The target was a YbjN domain-containing protein from Actinomycetes.

Target sequence: MVSSGPMILGPFPSRSQDEVDVTAPNESPTATGSRTALEPMSLERVEESLARLGYAFVEDEEHPDVLRARFDDYRFQFMLTGDEHGVMQTRGRWNHTVDVSRKVEMVKLCNEWNMNRIWPKVYVRRESEGLLGVYGELAADFRAGALDDQIDNSITCGLSTVIAFFHSLEERLGAELDELDD

Starting minibinder: SKGYNKFMQPLTPEKLEEFLAKARAVLSDLPEENADEIIRDVREAIEANPGDPFEALNAVIKALKANQPLGVSKRQIGVIVNLLISAMRRR

Modelled complex:
């Protein structure tokens, strides 16, 4: 069951100069015989996508424009932001926290990741006194509308790339993870 | 490999060829030699990461961006990346 996490709508997801715009028009009708027209985003369409993919989720009662889910022990949120609620964000929070004394180390690790990967955008945030949360997110600009397949792919890509980042942290931090709780 | 996850899977040889054919069609407005080189680079990027769909995806994006001088546009890169994600998506 997904619980309400400390993950609140954060600052704008930023795109690095290396990031590919997955929302560029790709609706050319000449490529296939079965295509869906671009339609506006809505939270219902995100819910429908999660259902098509077979993923359980709950609506956040305190933030009705946010869907919450859990994959492995990682908490995820799906939300629409930006003009006309056209930017879809897939955001994951690592299941551990890190002592704030390690902030410089964590920022360098996130920077190295962001320099070498197109997705996800990764960062740390102070969450409680002395503790940092670790996050990854993928934003997709669907302000011009989206095909259902684009929504499905954005969710899949966001989940897989954020979890890959969390797994890389666990490999790097190895034995220290047993001591990073709280 | 350490890139395995439950959302995406490595391409089978059959899926790889299907993807590359679709990607090649996206590049039909480019000179044939340029499109062939881009597709070769994309194939090599995937084959260099055979058990890791995340690293394959990252490598393909880097390869496509490096080939922008051969005429592949940001829009075409986005389409090809979306095709790759669809091909690797676990069903």
């Amino acid at each position: 069951m997904v619980s309400s996490g400390p993950m609140i709508l954060g600052p704008f997801p930023s795109r690095s100069q290396d990031e590919v715009d997955v929302t560029a028009p790709n609706e050319s009708p000449t490529a296939t015989g079965s295509r869906t027209a671009l339609e506006p985003m809505s939270l219902e369409r995100v819910e429908e996508s999660l259902a098509r993919l077979g993923y359980a989720f709950v609506e956040d009662e305190e933030h009705p424009d946010v869907l919450r889910a859990r994959f492995d022990d990682y908490r995820f949120q799906f939300m629409l932001t930006g003009d006309e609620h056209g930017v879809m964000q897939t955001r994951g929070r690592w299941n551990h926290t890190v002592d704030v004394s390690r902030k410089v180390e964590m920022v360098k690790l996130c920077n190295e990741w962001n320099m070498n990967r197109i997705w996800p955008k990764v960062y740390v945030r102070r969450e409680s006194e002395g503790l940092l949360g670790v996050y990854g997110e993928l934003a997709a600009d669907f302000r011009a509308g989206a095909l259902d397949d684009q929504i499905d792919n954005s969710i899949t890509c966001g989940l897989s790339t954020v979890i890959a980042f969390f797994h890389s942290l666990e490999e790097r931090l190895g034995a220290e993870l047993d001591e990073l709780d709280d | 490999s350490k890139g395995y996850n439950k959302f995406m899977q490595p391409l089978t040889p059959e899926k790889l060829e299907e993807f590359l054919a679709k990607a090649r069609a996206v590049l039909s407005d480019l000179p044939e030699e340029n499109a062939d080189e881009i597709i070769r680079d994309v194939r090599e990027a995937i084959e260099a990461n055979p058990g890791d769909p995340f690293e394959a995806l990252n490598a393909v994006i880097k390869a496509l961006k490096a080939n922008q001088p051969l005429g592949v546009s940001k829009r075409q890169i986005g389409v090809i990346v979306n095709l790759l994600i669809s091909a690797m998506r676990r069903r």

All structures and binding effects described here were predicted by computation, and none was measured experimentally.

The first mutant, K2R, changed a binder loop lysine that only grazed target E171. Binding was predicted to stay about the same. The arginine brushed target H167 instead, suggesting that this position was too peripheral to matter much. The starting design remained the running best.

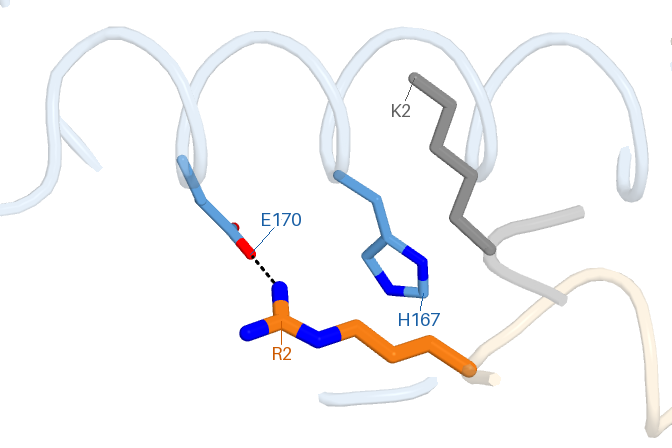
K2R near target H167 and E170, with the old side chain gray, the new one orange and target residues blue. Each close-up shows one of several predicted models, with close polar atoms joined by dashes; a bond that most other predictions lack is treated as absent in the text.

M8S replaced a binder loop methionine that rested against target T156 and S160. Compared with the running best, its predicted binding was judged far worse. No reliable bound arrangement emerged. Serine was probably too short and polar to cover this stretch of target helix.

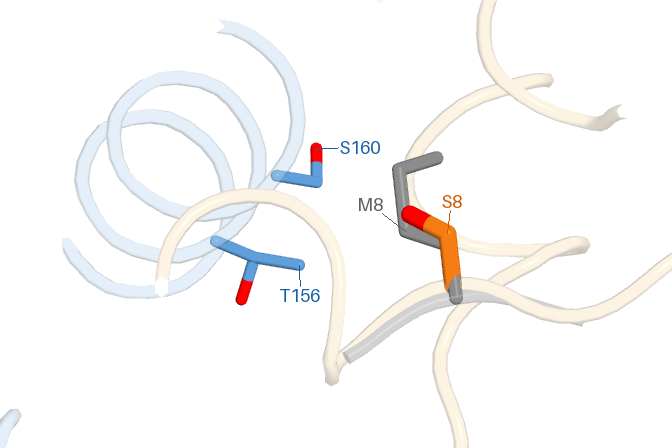
M8S overlaid on the earlier pose, with target T156 and S160.

M8Q put glutamine in place of the same methionine beside target T156 and S160. As modeled, it appeared to impair binding severely, and the binder again could not be placed with confidence. Since glutamine has nearly methionine's reach, the site likely needed nonpolar character, which length alone could not replace.

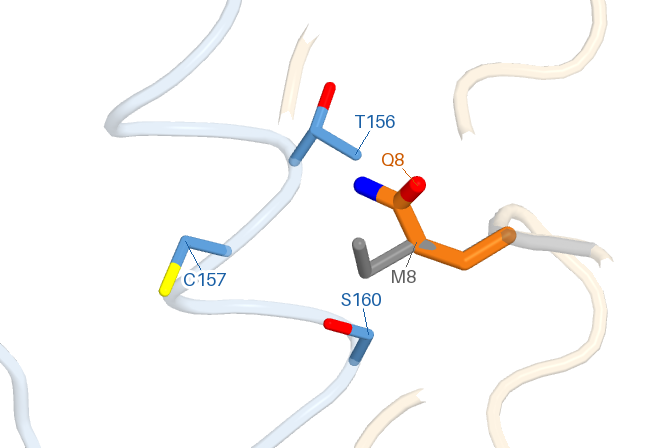
M8Q overlaid on the earlier pose, with target T156, C157 and S160.

F54P, in binder helix 3, removed an aromatic ring that lay against target W113, R117, T161 and A164. With this mutation, the binder was expected to bind far worse. The complex had no dependable structure. Proline lacks a backbone amide hydrogen and may have distorted the helix.

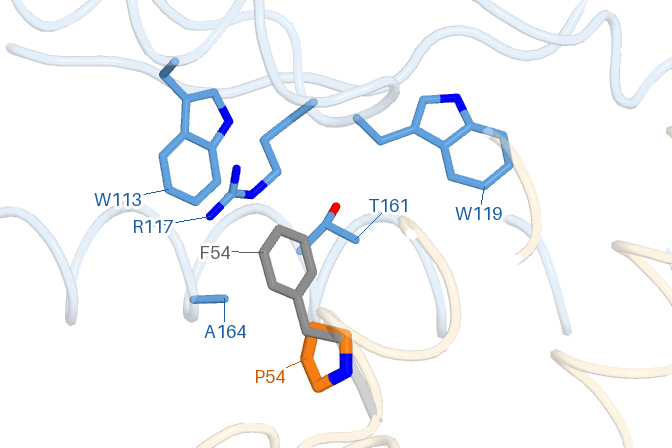
F54P overlaid on the earlier pose, with target W113, R117, W119, T161 and A164.

K65R altered a binder helix 3 lysine that leaned on target D18, forming a salt bridge and a hydrogen bond to its backbone. Predicted binding was judged roughly equivalent to the running best. The binder shifted and the arginine settled against target I118, so the D18 pairing seemed replaceable. The mutation was not kept.

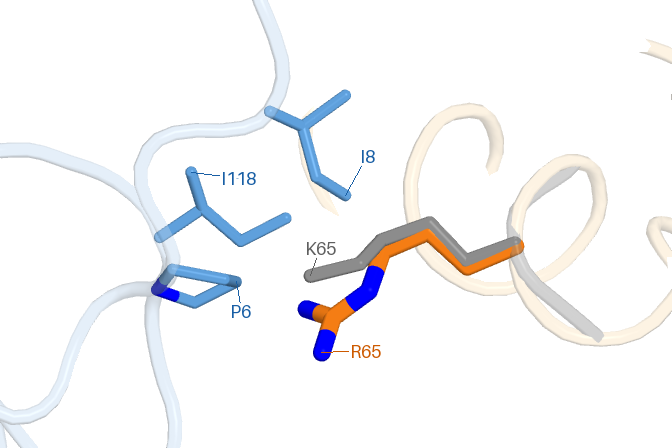
K65R with target P6, I8 and I118.

F54V exchanged the binder's ring against target W113, R117, T161 and A164 for a small branched side chain. In the model it greatly enhanced binding, and this mutant became the running best. Valine nestled against target S160, T161 and A164. Elsewhere, binder K65 and R75 gained salt bridges to target E19 and E27, respectively, and binder V81 reached target V20. A less bulky nonpolar residue probably let the helix seat better, without proline's backbone penalty.

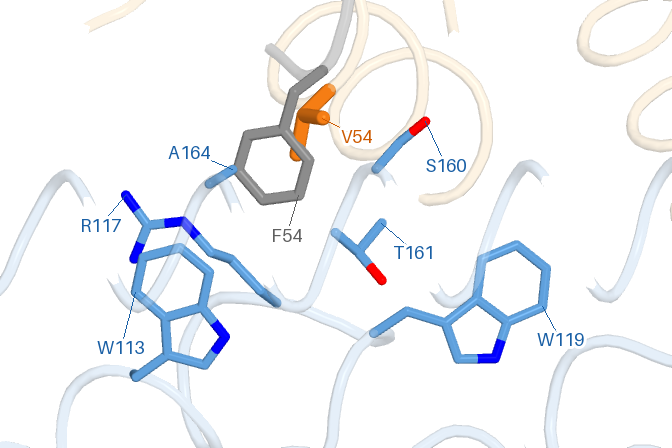
F54V with target W113, R117, W119, S160, T161 and A164.

V54L lengthened the binder's new valine, which touched target S160, T161 and A164. The mutant was predicted to bind about equally well, so valine stayed. Leucine still met target S160 and T161, consistent with a site suited to modest aliphatic groups. The salt bridge from binder R75 to target E27 disappeared at no evident cost.

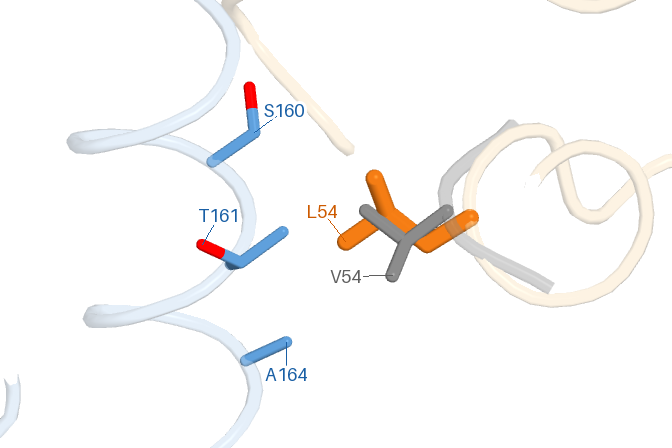
V54L with target S160, T161 and A164.

I61G removed a binder helix 3 side chain that contacted target V20, I118 and W119. Its computed binding was judged better, and it joined F54V in the running best. Glycine only skimmed I118 and W119, but the binder moved. Its N58 gained a hydrogen bond to the target W119 backbone, its K62 met target I118, and its I85 met target T156. Links from binder N5, R75 and V81 to target S160, E27 and V20, respectively, were lost. Glycine usually destabilizes helices, but here the extra room may have allowed neighboring residues a better fit.

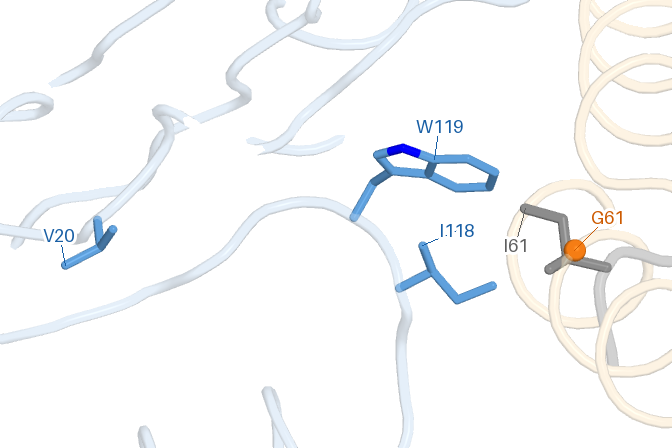
I61G with target V20, I118 and W119.

I85S, in binder helix 4, replaced an isoleucine lying across target N153, T156 and C157. The modeled change appeared to weaken binding sharply. Serine hydrogen-bonded to N153, and the binder repositioned, gaining some contacts while its K62 lost links to target N116 and I118 and its N82 lost a backbone hydrogen bond to N153. The new interactions apparently could not make up for the missing nonpolar packing.

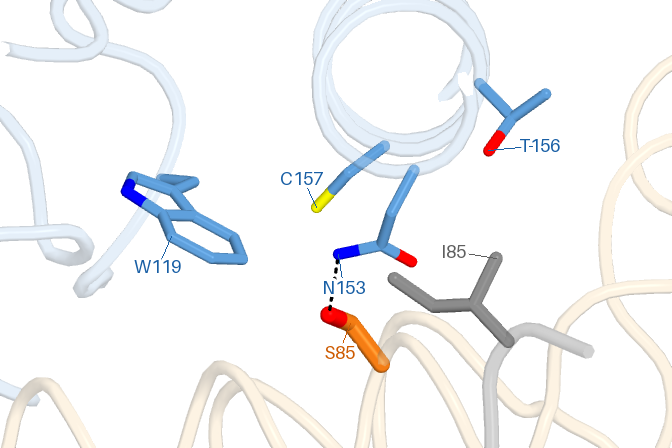
I85S with target W119, N153, T156 and C157.

N82Q extended a binder helix 4 asparagine that hydrogen-bonded to target N153 through both side chain and backbone. Binding was expected to be about as good, and the running best stood. Glutamine kept a bond to N153 and lay against target Q150. In the shifted complex, binder I85 left target T156, and binder S86 lost its hydrogen bonds to target D149 and N153. This polar patch seemed to accept more than one arrangement.

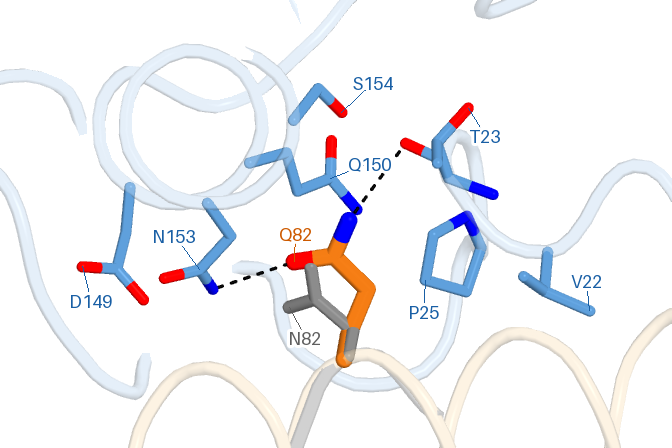
N82Q with target residues including D149, Q150, N153 and S154.

F7T took away a binder loop phenylalanine tucked among target Y55, F71, L159, S160 and I163. Against the running best, its predicted binding was judged worse. Threonine made only glancing contact with target Y55, T156 and S160, the binder moved, and its K6 lost the salt bridge to target D72. Threonine was likely too small to fill this largely hydrophobic pocket.

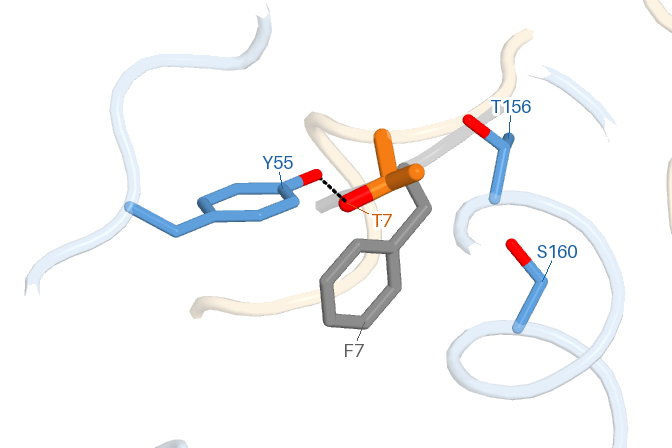
F7T with target Y55, T156 and S160.

G3L added a side chain at a binder loop glycine that lightly touched target H167. Modeled binding appeared essentially unaffected, and the mutation was not carried forward. Although the binder shifted, leucine found no lasting partner on the target, which probably explained its lack of effect.

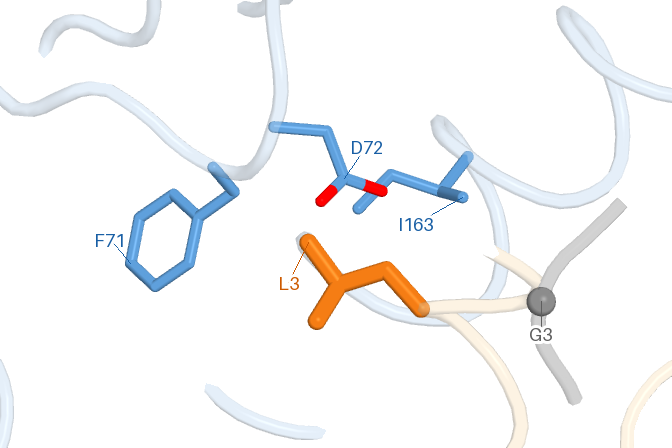
G3L with target F71, D72 and I163.

K2L removed the charge of the binder loop lysine, which in the running best just brushed target H167. The mutant was predicted to bind about as well and was set aside. In a shifted pose, leucine merely grazed target E171, apparently burying too little surface to help.

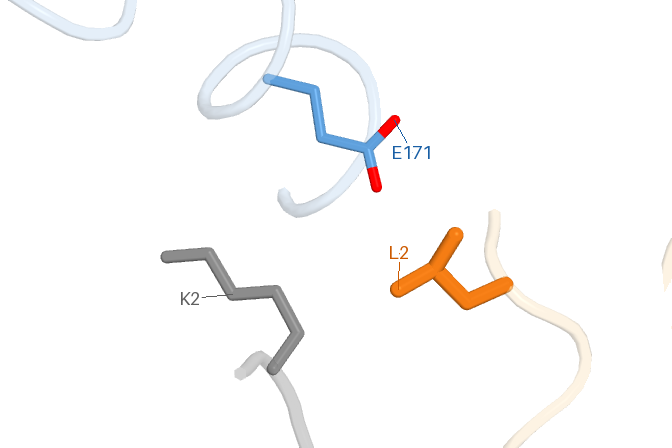
K2L with target E171.

I85V trimmed the binder helix 4 isoleucine that covered target N153, T156 and C157. Its computed binding was judged comparable, so isoleucine was retained. Valine held N153 and T156, while the binder moved and its S86 lost hydrogen bonds to target D149 and N153. Set beside the serine result, this suggested that nonpolar character mattered more here than full length.

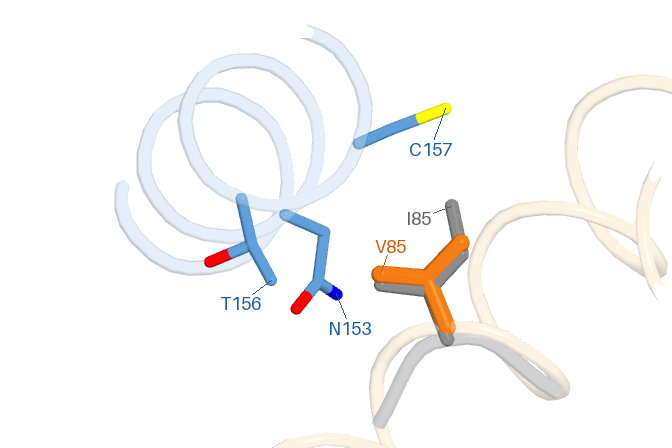
I85V with target N153, T156 and C157.

N58S shortened a binder helix 3 asparagine that rested on target R117 and hydrogen-bonded to the backbone of target I118 and W119. In the model it impaired binding greatly. Serine scarcely reached target N116, R117 and I118, and the binder shifted, bringing its N5 onto target S160. Asparagine's longer amide was probably needed to grip the backbone of this target loop.

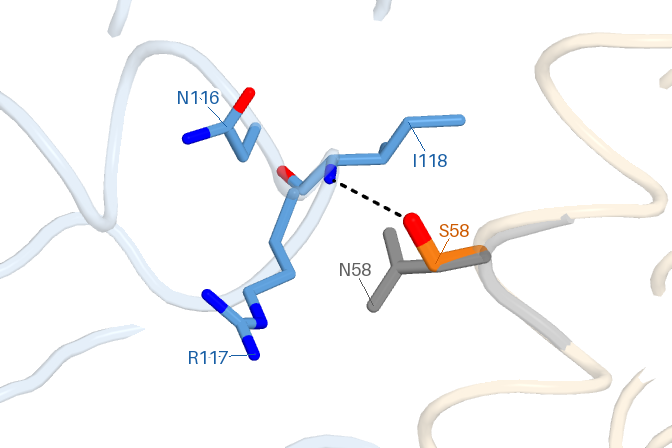
N58S with target N116, R117 and I118.

K2G stripped the side chain from the binder loop lysine that faintly contacted target H167. Binding was expected to change little, and the running best stayed in place. The pose moved and glycine made no consistent target contact, again suggesting that this side chain contributed little.

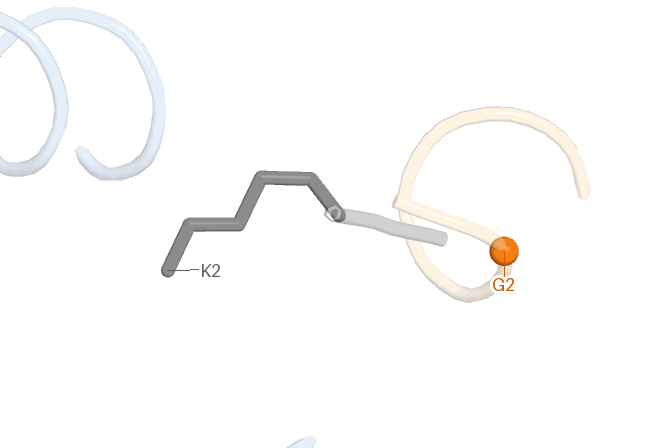
K2G, with no target residue close enough to be drawn.

The best design overall carried F54V and I61G. Its interface was modeled with confidence, and it was predicted to bind far better than the start.

Final sequence: SKGYNKFMQPLTPEKLEEFLAKARAVLSDLPEENADEIIRDVREAIEANPGDPVEALNAVGKALKANQPLGVSKRQIGVIVNLLISAMRRR

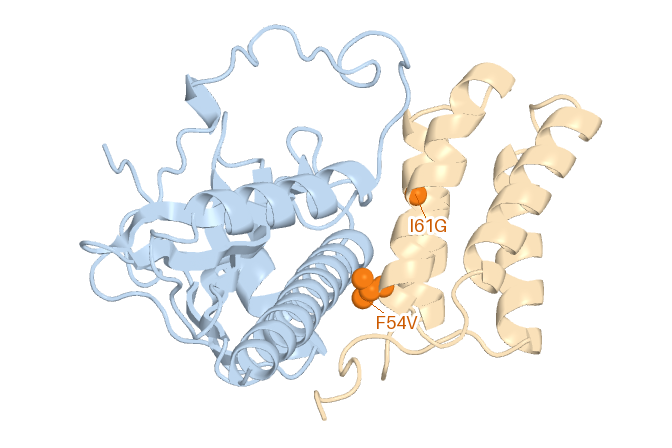
The final complex, with the target pale blue, the binder pale orange and the changes F54V and I61G marked by orange spheres.

The predictions favored a binder that laid nonpolar side chains along the target helix spanning N153 to A164. On the binder, that meant a large hydrophobic ring at position 7, methionine at 8, valine or leucine at 54, and isoleucine or valine at 85. Facing the target loop from N116 to W119, they favored asparagine at binder position 58 for backbone hydrogen bonds, and glycine over isoleucine at 61. Binder position 82 accepted either amide against target N153, position 65 accepted lysine or arginine, and the mutations tried at 2 and 3 made little difference. The choices predicted to weaken binding were threonine at 7, serine or glutamine at 8, proline or bulky phenylalanine at 54, and serine at 58 or 85.